# Reading an Antibody Interface on a DUF2007 Domain

## The target and its site

The target was a DUF2007 domain-containing protein from Flavobacteriaceae; the sequence may be one domain of it.

Target sequence: MTVPNRHIKLYTGSFIEIQRLQLDLNDAEIPFFIKNNNESAKLAGFGSLSDSVELHIFAADLERATNILNALKSELNS

The binder was an antibody Fv, a VH paired with a VL, numbered sequentially along each chain rather than by an antibody scheme.

Starting design: VH: QVQLVESGPEMRKPGESLKISCKTSGYIFLLYYIAWVRQLPGKGLQWMGIIYPGNGDIRYHPSVQGHVTMSTDSSLTTAYLQWSSLKASDTGIYYCARDSLGARPGAGFSSWGQGTLVTVSS VL: DIQLTQSPDSLAVSLGERATINCKSSQSLLRERTGKNYLAWYQHKSGQPPKLLFFWGNFRASGVSDRFSGSGSGTDFTLTIDNLQAEDVALYYCQHTYDDTLNFGQGTKLEIK

Computed backbone of the complex, before any changes:
Amino acid sequence: MTVPNRHIKLYTGSFIEIQRLQLDLNDAEIPFFIKNNNESAKLAGFGSLSDSVELHIFAADLERATNILNALKSELNS
Amino acid sequence: QVQLVESGPEMRKPGESLKISCKTSGYIFLLYYIAWVRQLPGKGLQWMGIIYPGNGDIRYHPSVQGHVTMSTDSSLTTAYLQWSSLKASDTGIYYCARDSLGARPGAGFSSWGQGTLVTVSS
Amino acid sequence: DIQLTQSPDSLAVSLGERATINCKSSQSLLRERTGKNYLAWYQHKSGQPPKLLFFWGNFRASGVSDRFSGSGSGTDFTLTIDNLQAEDVALYYCQHTYDDTLNFGQGTKLEIK
Repeated sequence: MTVPNRHIKLYTGSFIEIQRLQLDLNDAEIPFFIKNNNESAKLAGFGSLSDSVELHIFAADLERATNILNALKSELNS
Repeated sequence: QVQLVESGPEMRKPGESLKISCKTSGYIFLLYYIAWVRQLPGKGLQWMGIIYPGNGDIRYHPSVQGHVTMSTDSSLTTAYLQWSSLKASDTGIYYCARDSLGARPGAGFSSWGQGTLVTVSS
Repeated sequence: DIQLTQSPDSLAVSLGERATINCKSSQSLLRERTGKNYLAWYQHKSGQPPKLLFFWGNFRASGVSDRFSGSGSGTDFTLTIDNLQAEDVALYYCQHTYDDTLNFGQGTKLEIK
């Protein structure tokens, strides 16, 4: 039994933004997957790209995860 | 490609200090938990603790609490396991491992170091 | 604290036959909120680090042969190896990831009969 067709991208952002989102999703017990699509960013470490990290979730969690994301965005803008 | 490369084998006497390392590459260090897992002679695998490099949160197994210290250096993408005073019963193989996901609860350790043999004898 | 008990402690199976290893948890590893069973399986061959076989009970890790299967739920889990090959000789461990007390089972030694 696999679930690969039920993963969707929730957000793409900097590693700092993704780190904050990760912690909030962990507190909510929402499983997620981290994907970094930039080979050069991986080779250069943390300093070369601002918005290259993707966070993916199961589709069933979309509503809950979106609410958490929106709350985080509101907090960061204040 | 995710890699965890541990420091080489160590020989020590009881009472001596030791710090072993686990250099990581191929992933974003701050976003994944790192665990230490040991295998003592004639025993199975035992988790020793986990650390989240992003904020330094640590959990130790009760059997090693107060006996070992885990730490990280984010600029070197390296995790450390340290004893201030080794015992003969610390002889064994020590693995570092990275959790499969950045999520909690985790899913298991998908990437492992090659293991560090630590021998403690008089 | 969640304890895992594997059975048997060791077994010998003929080449081409099926090996079955059980893992029993002292409490359910199923989280209702996620629908996942927080149990992993590992193969540990002499001279190598452990290799993750399955997570969440039956989710196959990358690079794991389809001769291996994970099954079970709640407190009872099974690792099955079909068409046993010589390279499958190893120690096998279950581990829970239900909480931060990441205990392993005691291990099961698999040998060729």

The site combined a helical face (Phe15, Ile18, Gln19, Gln22), a loop (Glu29 to Phe32) and strand residues (Phe33, Ile34, Asn36, Val53, Phe58). It was largely greasy, with polar side chains and exposed backbone at its edges. VH covered the helix and strand, while VL sat over the loop and Phe58. Every structure and every outcome below was computed, not measured: likely, perhaps, but unverified.

## The CDR-H1 tip

Round 1 made four changes to the starting design, our first baseline: VH I28L, L30K and I34T, and VL L102W. VH Ile28 rested on the target's Asn36 and Val53, and VH Leu30 on Phe15. VH Ile34 and VL Leu102 had no steady target contact. My guess is that this set weakens binding, so the baseline stayed. The new side chains could not be placed reliably, so the cause is open; one plausible cost was a charged lysine where a greasy leucine had met Phe15.

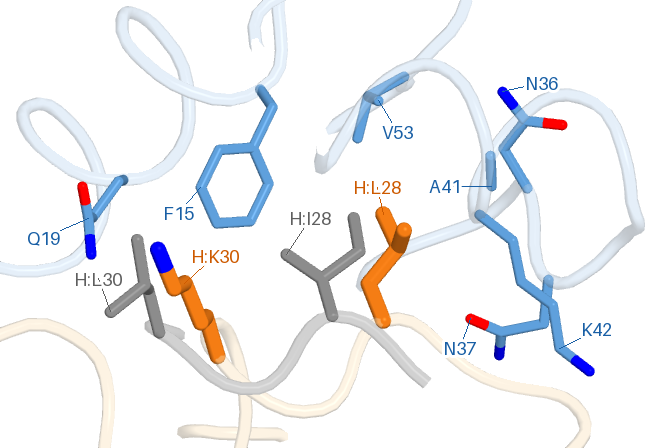
VH I28L and L30K near target residues Phe15, Asn36 and Val53, with the old side chains gray, the new ones orange and the target's residues blue. The close-ups each come from a single predicted structure, whose polar contacts are dashed; the description keeps to bonds found in a majority of the models.

Round 2 changed VH L30R, L31Y, A103I and R104Y. VH Leu30 touched Phe15. VH Leu31 lay against Gln19 and Gln22, and its backbone hydrogen-bonded to Gln22. VH Ala103 touched Phe32, and VH Arg104 met Asn26, partly through a backbone hydrogen bond. Mutant: VH L30R/L31Y/A103I/R104Y; predicted classification: affinity-reducing. The baseline stayed. Again the new contacts were unclear, though a charge facing Phe15 may have hurt.

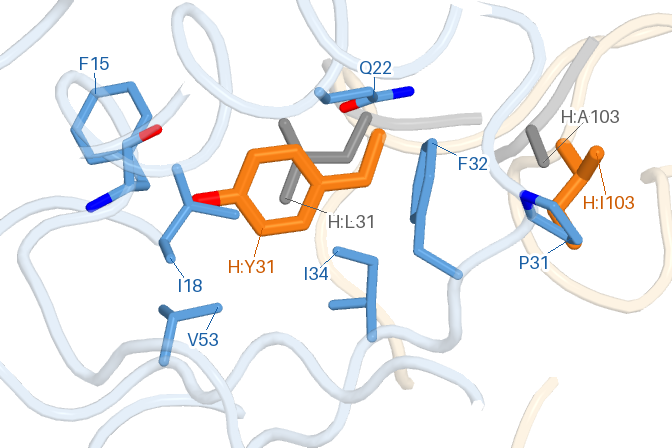
VH L31Y and A103I, laid onto the earlier design's pose, near target residues Phe15, Gln22, Phe32 and Ile34.

## The VL side and its partners

Round 3 combined VH G102V with VL R31H and K36V. VH Gly102 made backbone hydrogen bonds to Gln22 and Asn26, VL Arg31 formed a salt bridge with Glu29, and VL Lys36 lay against Phe58. The trio is worth a look, because it is predicted to impair binding to the target. The baseline stayed. No dependable new contacts emerged, but histidine is mostly uncharged at neutral pH and would probably pair less well with Glu29.

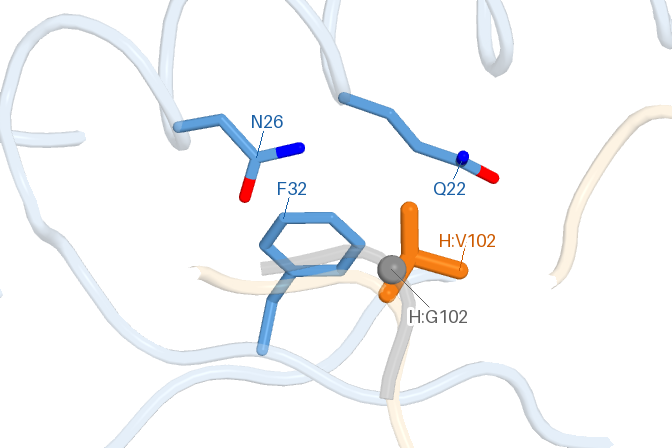
VH G102V near target residues Gln22, Asn26 and Phe32.

Round 4 paired VH Y32L with VL W56G. VH Tyr32 sat on Ile34, and VL Trp56 covered Pro31, Phe33 and Phe58. My guess is that the pair weakens binding, and the baseline stayed. The new placement was uncertain. Glycine has no side chain with which to cover those three greasy residues, a likely part of the loss.

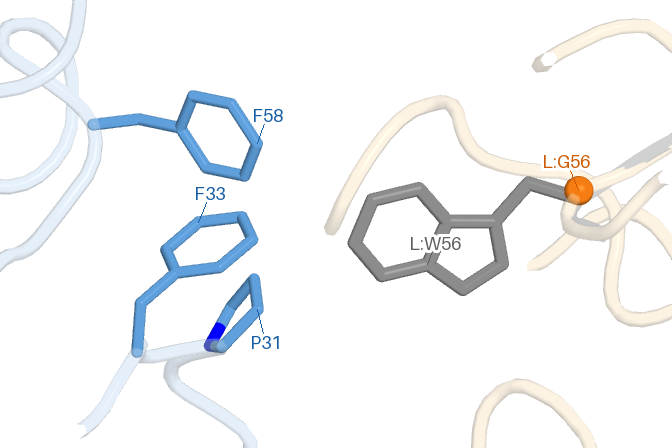
VL W56G, laid onto the earlier design's pose, near target residues Pro31, Phe33 and Phe58.

Round 5 paired VH I28Y with VL T34I. VH Ile28 touched Asn36 and Val53; VL Thr34 only grazed Glu29 and Pro31. Mutant: VH I28Y with VL T34I; predicted classification: affinity-neutral. The baseline stayed. VH Tyr28 reached Phe15, Asn36, Ala41 and Val53 and hydrogen-bonded to Asn36, while VL Ile34 settled on Pro31. VL Arg33 also gained a hydrogen bond to the backbone of Glu29 and a salt bridge with Asp61. The contacts do not explain why so many additions brought no predicted gain.

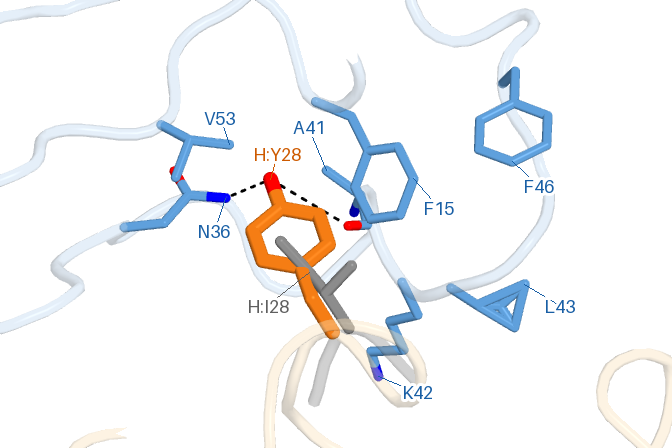
VH I28Y near target residues Phe15, Asn36, Ala41 and Val53.

## CDR-H3 over the Phe32–Phe33 stretch

Round 6 changed VH L101T and A103S. VH Leu101 touched Phe33, and VH Ala103 touched Phe32. The pair is worth a look, because it is predicted to improve binding to the target, and it became the new baseline. VH Thr101 kept Phe33. VH Ser103 kept Phe32 and added a side-chain hydrogen bond to its backbone, a likely benefit of a small polar group here. Elsewhere, VH Ile28 gained Phe15, VH Leu31 gained Ile34, and VL Phe55 gained Phe33. The two changes' shares cannot be separated.

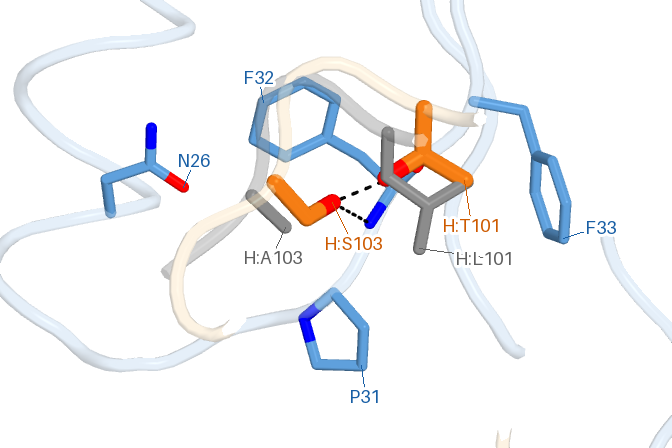
VH A103S and L101T near target residues Phe32 and Phe33.

## VH position 31 and its neighbors

Round 7 combined VH L31F and S100N with VL F59Y. VH Leu31 now touched Gln19 and Ile34 and kept its backbone bond to Gln22. VH Ser100 had no steady contact, and VL Phe59 touched Asn5 and Phe58. My guess is that the set weakens binding; the baseline stayed. Yet VH Phe31 reached Phe15, Ile18, Gln19, Gln22 and Ile34 and kept the backbone bond, while VL Tyr59 added a hydrogen bond to Asn5. VH Asn100 still touched nothing steadily. The pose shifted, costing VH Tyr52 its packing against Gln22 and VH Arg104 its packing against Asn26, which may have offset the gains.

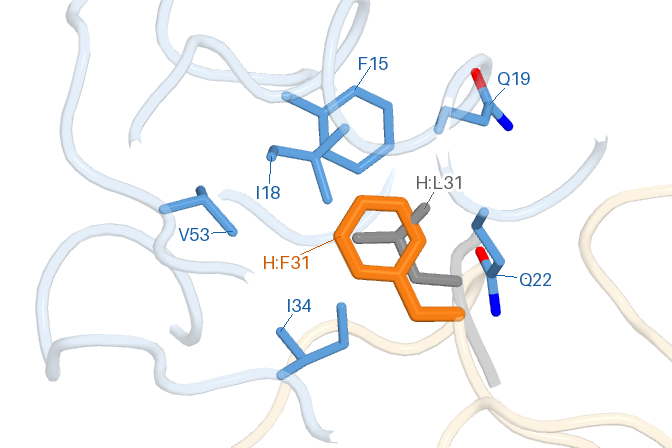
VH L31F near target residues Phe15, Ile18, Gln19, Gln22 and Ile34.

Round 8 changed VH I28M and L31F. VH Ile28 touched Phe15, Asn36 and Val53; VH Leu31 had the contacts just described. Mutant: VH I28M/L31F; predicted classification: strongly affinity-reducing. The baseline stayed. Neither new side chain had a dependable placement, so the contacts offer no explanation.

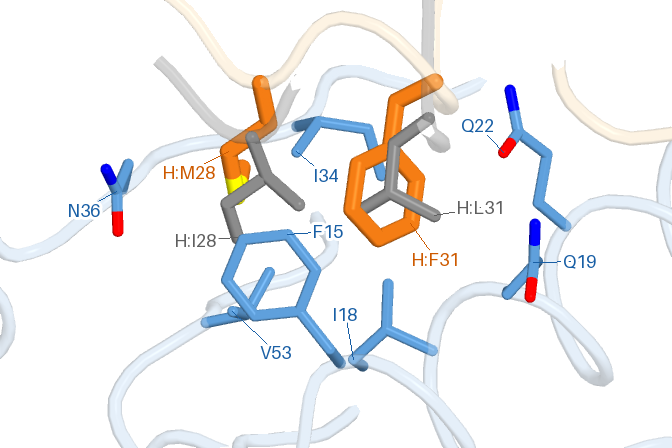
VH L31F and I28M near target residues Phe15, Gln22, Ile34, Asn36 and Val53.

Round 9 combined VH G102D and S103R with VL F55M. VH Gly102 held backbone bonds to Gln22 and Asn26, VH Ser103 touched Phe32 and bonded to its backbone, and VL Phe55 touched Phe33. The set is worth a look, because it is predicted to impair binding to the target severely. The baseline stayed. Placement was unreliable, but two charged side chains beside Phe32 and Phe33 were probably a poor match.

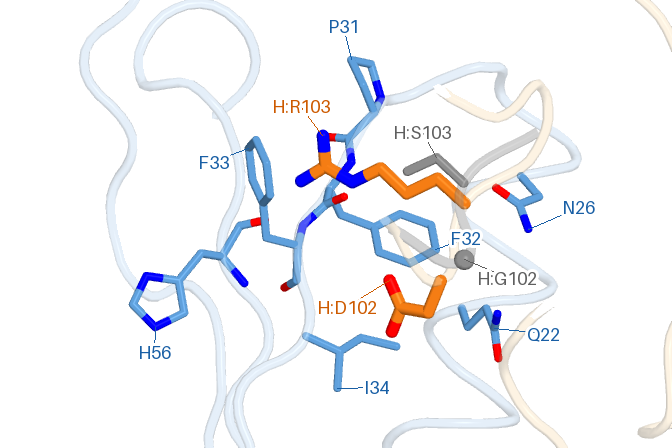
VH S103R and G102D, laid onto the earlier design's pose, near target residues Gln22, Asn26, Phe32 and Phe33.

Round 10 combined VH L31F and A107L with VL F59Y. VH Leu31 and VL Phe59 had the contacts given in round 7, and VH Ala107 had none that were steady. My guess is that the set strengthens binding, and it became the new baseline. VH Phe31 met Phe15, Ile18, Gln19, Gln22 and Ile34, though its backbone bond went. VH Leu107 covered Pro31 and Phe58, and VL Tyr59 touched Val3 and Asn5. The pose shifted: VH Tyr32 gained hold of Ile34, but VH Tyr52 lost Gln22. Round 7 differed only in carrying S100N instead of A107L, so the greasy contacts of VH Leu107 are a likely contributor.

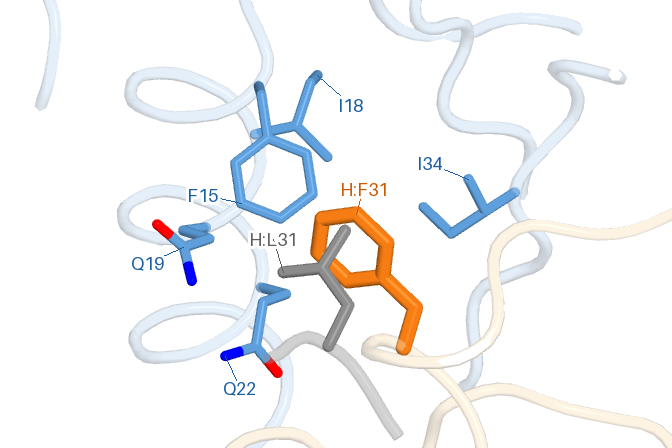
VH L31F near target residues Phe15, Ile18, Gln19, Gln22 and Ile34.

## VH position 32 and the strand

Round 11 changed VH G26L and Y32L. VH Gly26 had no steady contact; VH Tyr32 sat on Ile34, and its side chain hydrogen-bonded to that residue's backbone. Mutant: VH G26L/Y32L; predicted classification: affinity-reducing. The baseline stayed. Neither leucine made steady contact, and VH Ile28 lost Asn36 and Val53. VH Tyr27 and VL Arg33 gained polar contacts, evidently not enough. Leucine cannot replace tyrosine's hydrogen bond, which probably mattered.

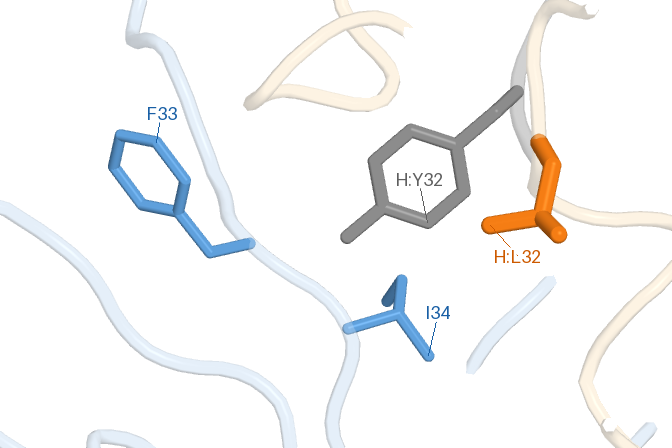
VH Y32L near target residues Phe33 and Ile34.

Round 12 changed VH I28L, L30V, Y32F and R104Y. VH Ile28 touched Ile34, Asn36, Glu39 and Val53, and VH Leu30 touched Phe15. VH Tyr32 held Ile34 as before, and VH Arg104 made a backbone bond to Asn26. The set is worth a look, because it is predicted to impair binding to the target severely. The baseline stayed. VH Leu28 touched Phe15, Asn36 and Val53; VH Val30 and VH Tyr104 kept the earlier contacts. VH Phe32 still sat on Ile34 but, lacking a hydroxyl, lost the hydrogen bond, a possible part of the cost. The pose also shifted, and VH Gly102 lost its backbone bond with Phe32.

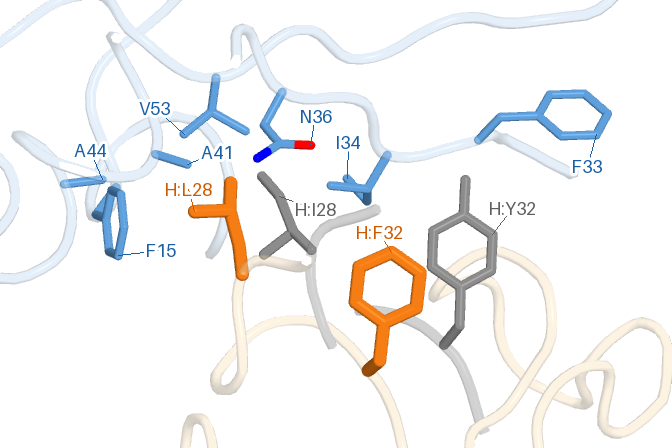
VH I28L and Y32F near target residues Phe15, Ile34, Asn36 and Val53.

Round 13 combined VH Y32W with VL R33W and F55I. VH Tyr32 held Ile34. The side chain of VL Arg33 bonded to the backbone of Asp27 and touched Ala28 and Glu29, although it lay near the like-charged Arg64. VL Phe55 touched Asn5 and Phe58. My guess is that the set weakens binding greatly; the baseline stayed. VH Trp32 moved to Phe32, VL Trp33 to Phe15, Ala44, Gly47 and Ser48, and VL Ile55 to Leu23. The whole pose differed, so no single swap can be blamed.

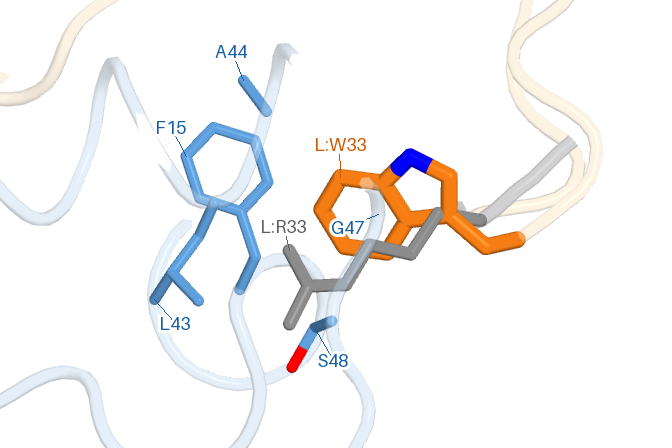
VL R33W near target residues Phe15, Ala44, Gly47 and Ser48, with the old binder laid onto the new pose.

## Loop tips and edges

Round 14 combined VH L30T, S100N and G102A with VL Y38R. VH Leu30 touched Phe15, VH Ser100 brushed Phe33, VH Gly102 shared a backbone-to-backbone hydrogen bond with Phe32, and VL Tyr38 brushed Glu29. Mutant: VH L30T/S100N/G102A with VL Y38R; predicted classification: affinity-enhancing. It became the new baseline. VH Ala102 kept its bond and now also touched Phe32, plausibly through its small added methyl group. VH Thr30 and VH Asn100 made only glancing contact, and VL Arg38 none that was steady. VH Phe31 gained Val53, while VH Thr101 and VH Ser103 lost Pro31. The four changes' effects remain entangled.

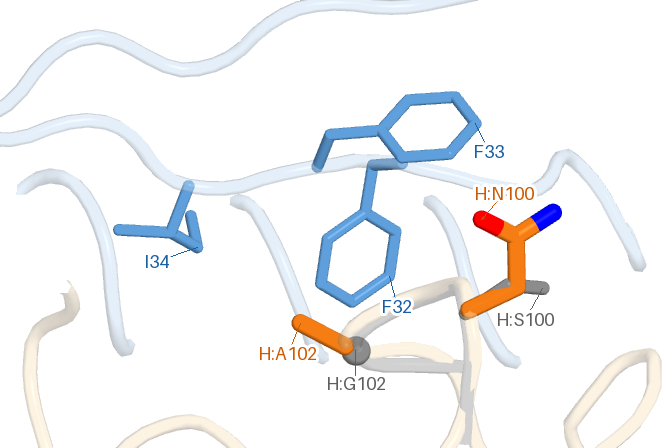
VH G102A and S100N near target residues Phe32, Phe33 and Ile34.

Round 15 combined VH F31I, Y32F and T101I with VL Y59N. VH Phe31 touched Phe15, Ile18, Gln19, Gln22, Ile34 and Val53. VH Tyr32 held Ile34 by packing and a hydrogen bond, VH Thr101 touched Phe33, and VL Tyr59 touched Pro4. The set is worth a look, because it is predicted to impair binding to the target severely. The baseline stayed. The new placement was uncertain, but isoleucine lacks phenylalanine's broad aromatic ring and may have covered less of the site.

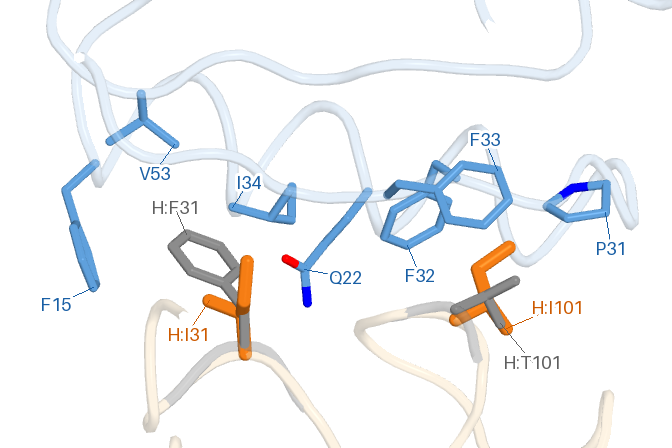
VH F31I and T101I, laid onto the earlier design's pose, near target residues Phe15, Gln22, Phe33, Ile34 and Val53.

The round 14 design therefore finished as the best overall, predicted to bind far better than the start, with moderate confidence in its modelled interface.

Final design: VH: QVQLVESGPEMRKPGESLKISCKTSGYIFTFYYIAWVRQLPGKGLQWMGIIYPGNGDIRYHPSVQGHVTMSTDSSLTTAYLQWSSLKASDTGIYYCARDNTASRPGLGFSSWGQGTLVTVSS VL: DIQLTQSPDSLAVSLGERATINCKSSQSLLRERTGKNRLAWYQHKSGQPPKLLFFWGNYRASGVSDRFSGSGSGTDFTLTIDNLQAEDVALYYCQHTYDDTLNFGQGTKLEIK

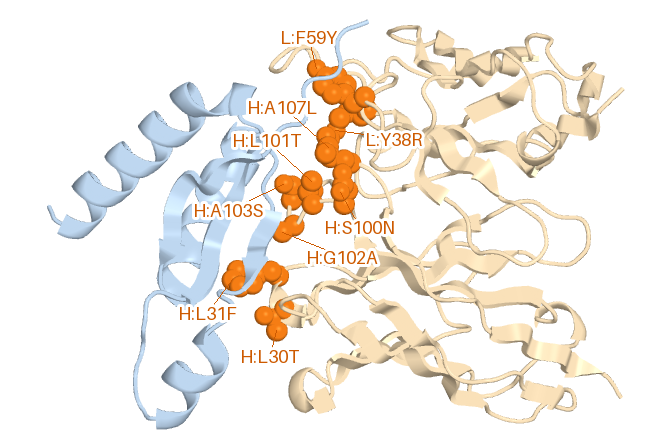
The whole final complex, with the target pale blue, the binder pale orange and the side chains that differ from the start shown as orange spheres.

## What this target wants from a binder

The predictions favor a greasy, aromatic VH tip between helix and strand. Phenylalanine at VH 31 had the widest reach, but it also appeared in losing sets, so its surroundings matter. Isoleucine served well at VH 28: tyrosine there came out even, while leucine and methionine appeared only in losing sets. VH 32 favored tyrosine, which offers both a ring and a hydrogen bond to Ile34's backbone; every set replacing it with leucine, phenylalanine or tryptophan lost.

Along Phe32 and Phe33, CDR-H3 favored small side chains: threonine at VH 101, alanine at VH 102 and serine at VH 103. Sets with valine or aspartate at 102, or isoleucine or arginine at 103, lost. Leucine at VH 107 looked useful over Pro31 and Phe58.

On VL, the final design kept arginine at 31 for Glu29, arginine at 33 for the backbone of Asp27, and tryptophan at 56 for Pro31 and Phe58. Sets altering any of these lost. At VH 30, lysine, arginine and valine all came in losing sets, whereas threonine was tolerated in a winning one. Since almost every change traveled with others, these are leanings to test one at a time, not settled rules.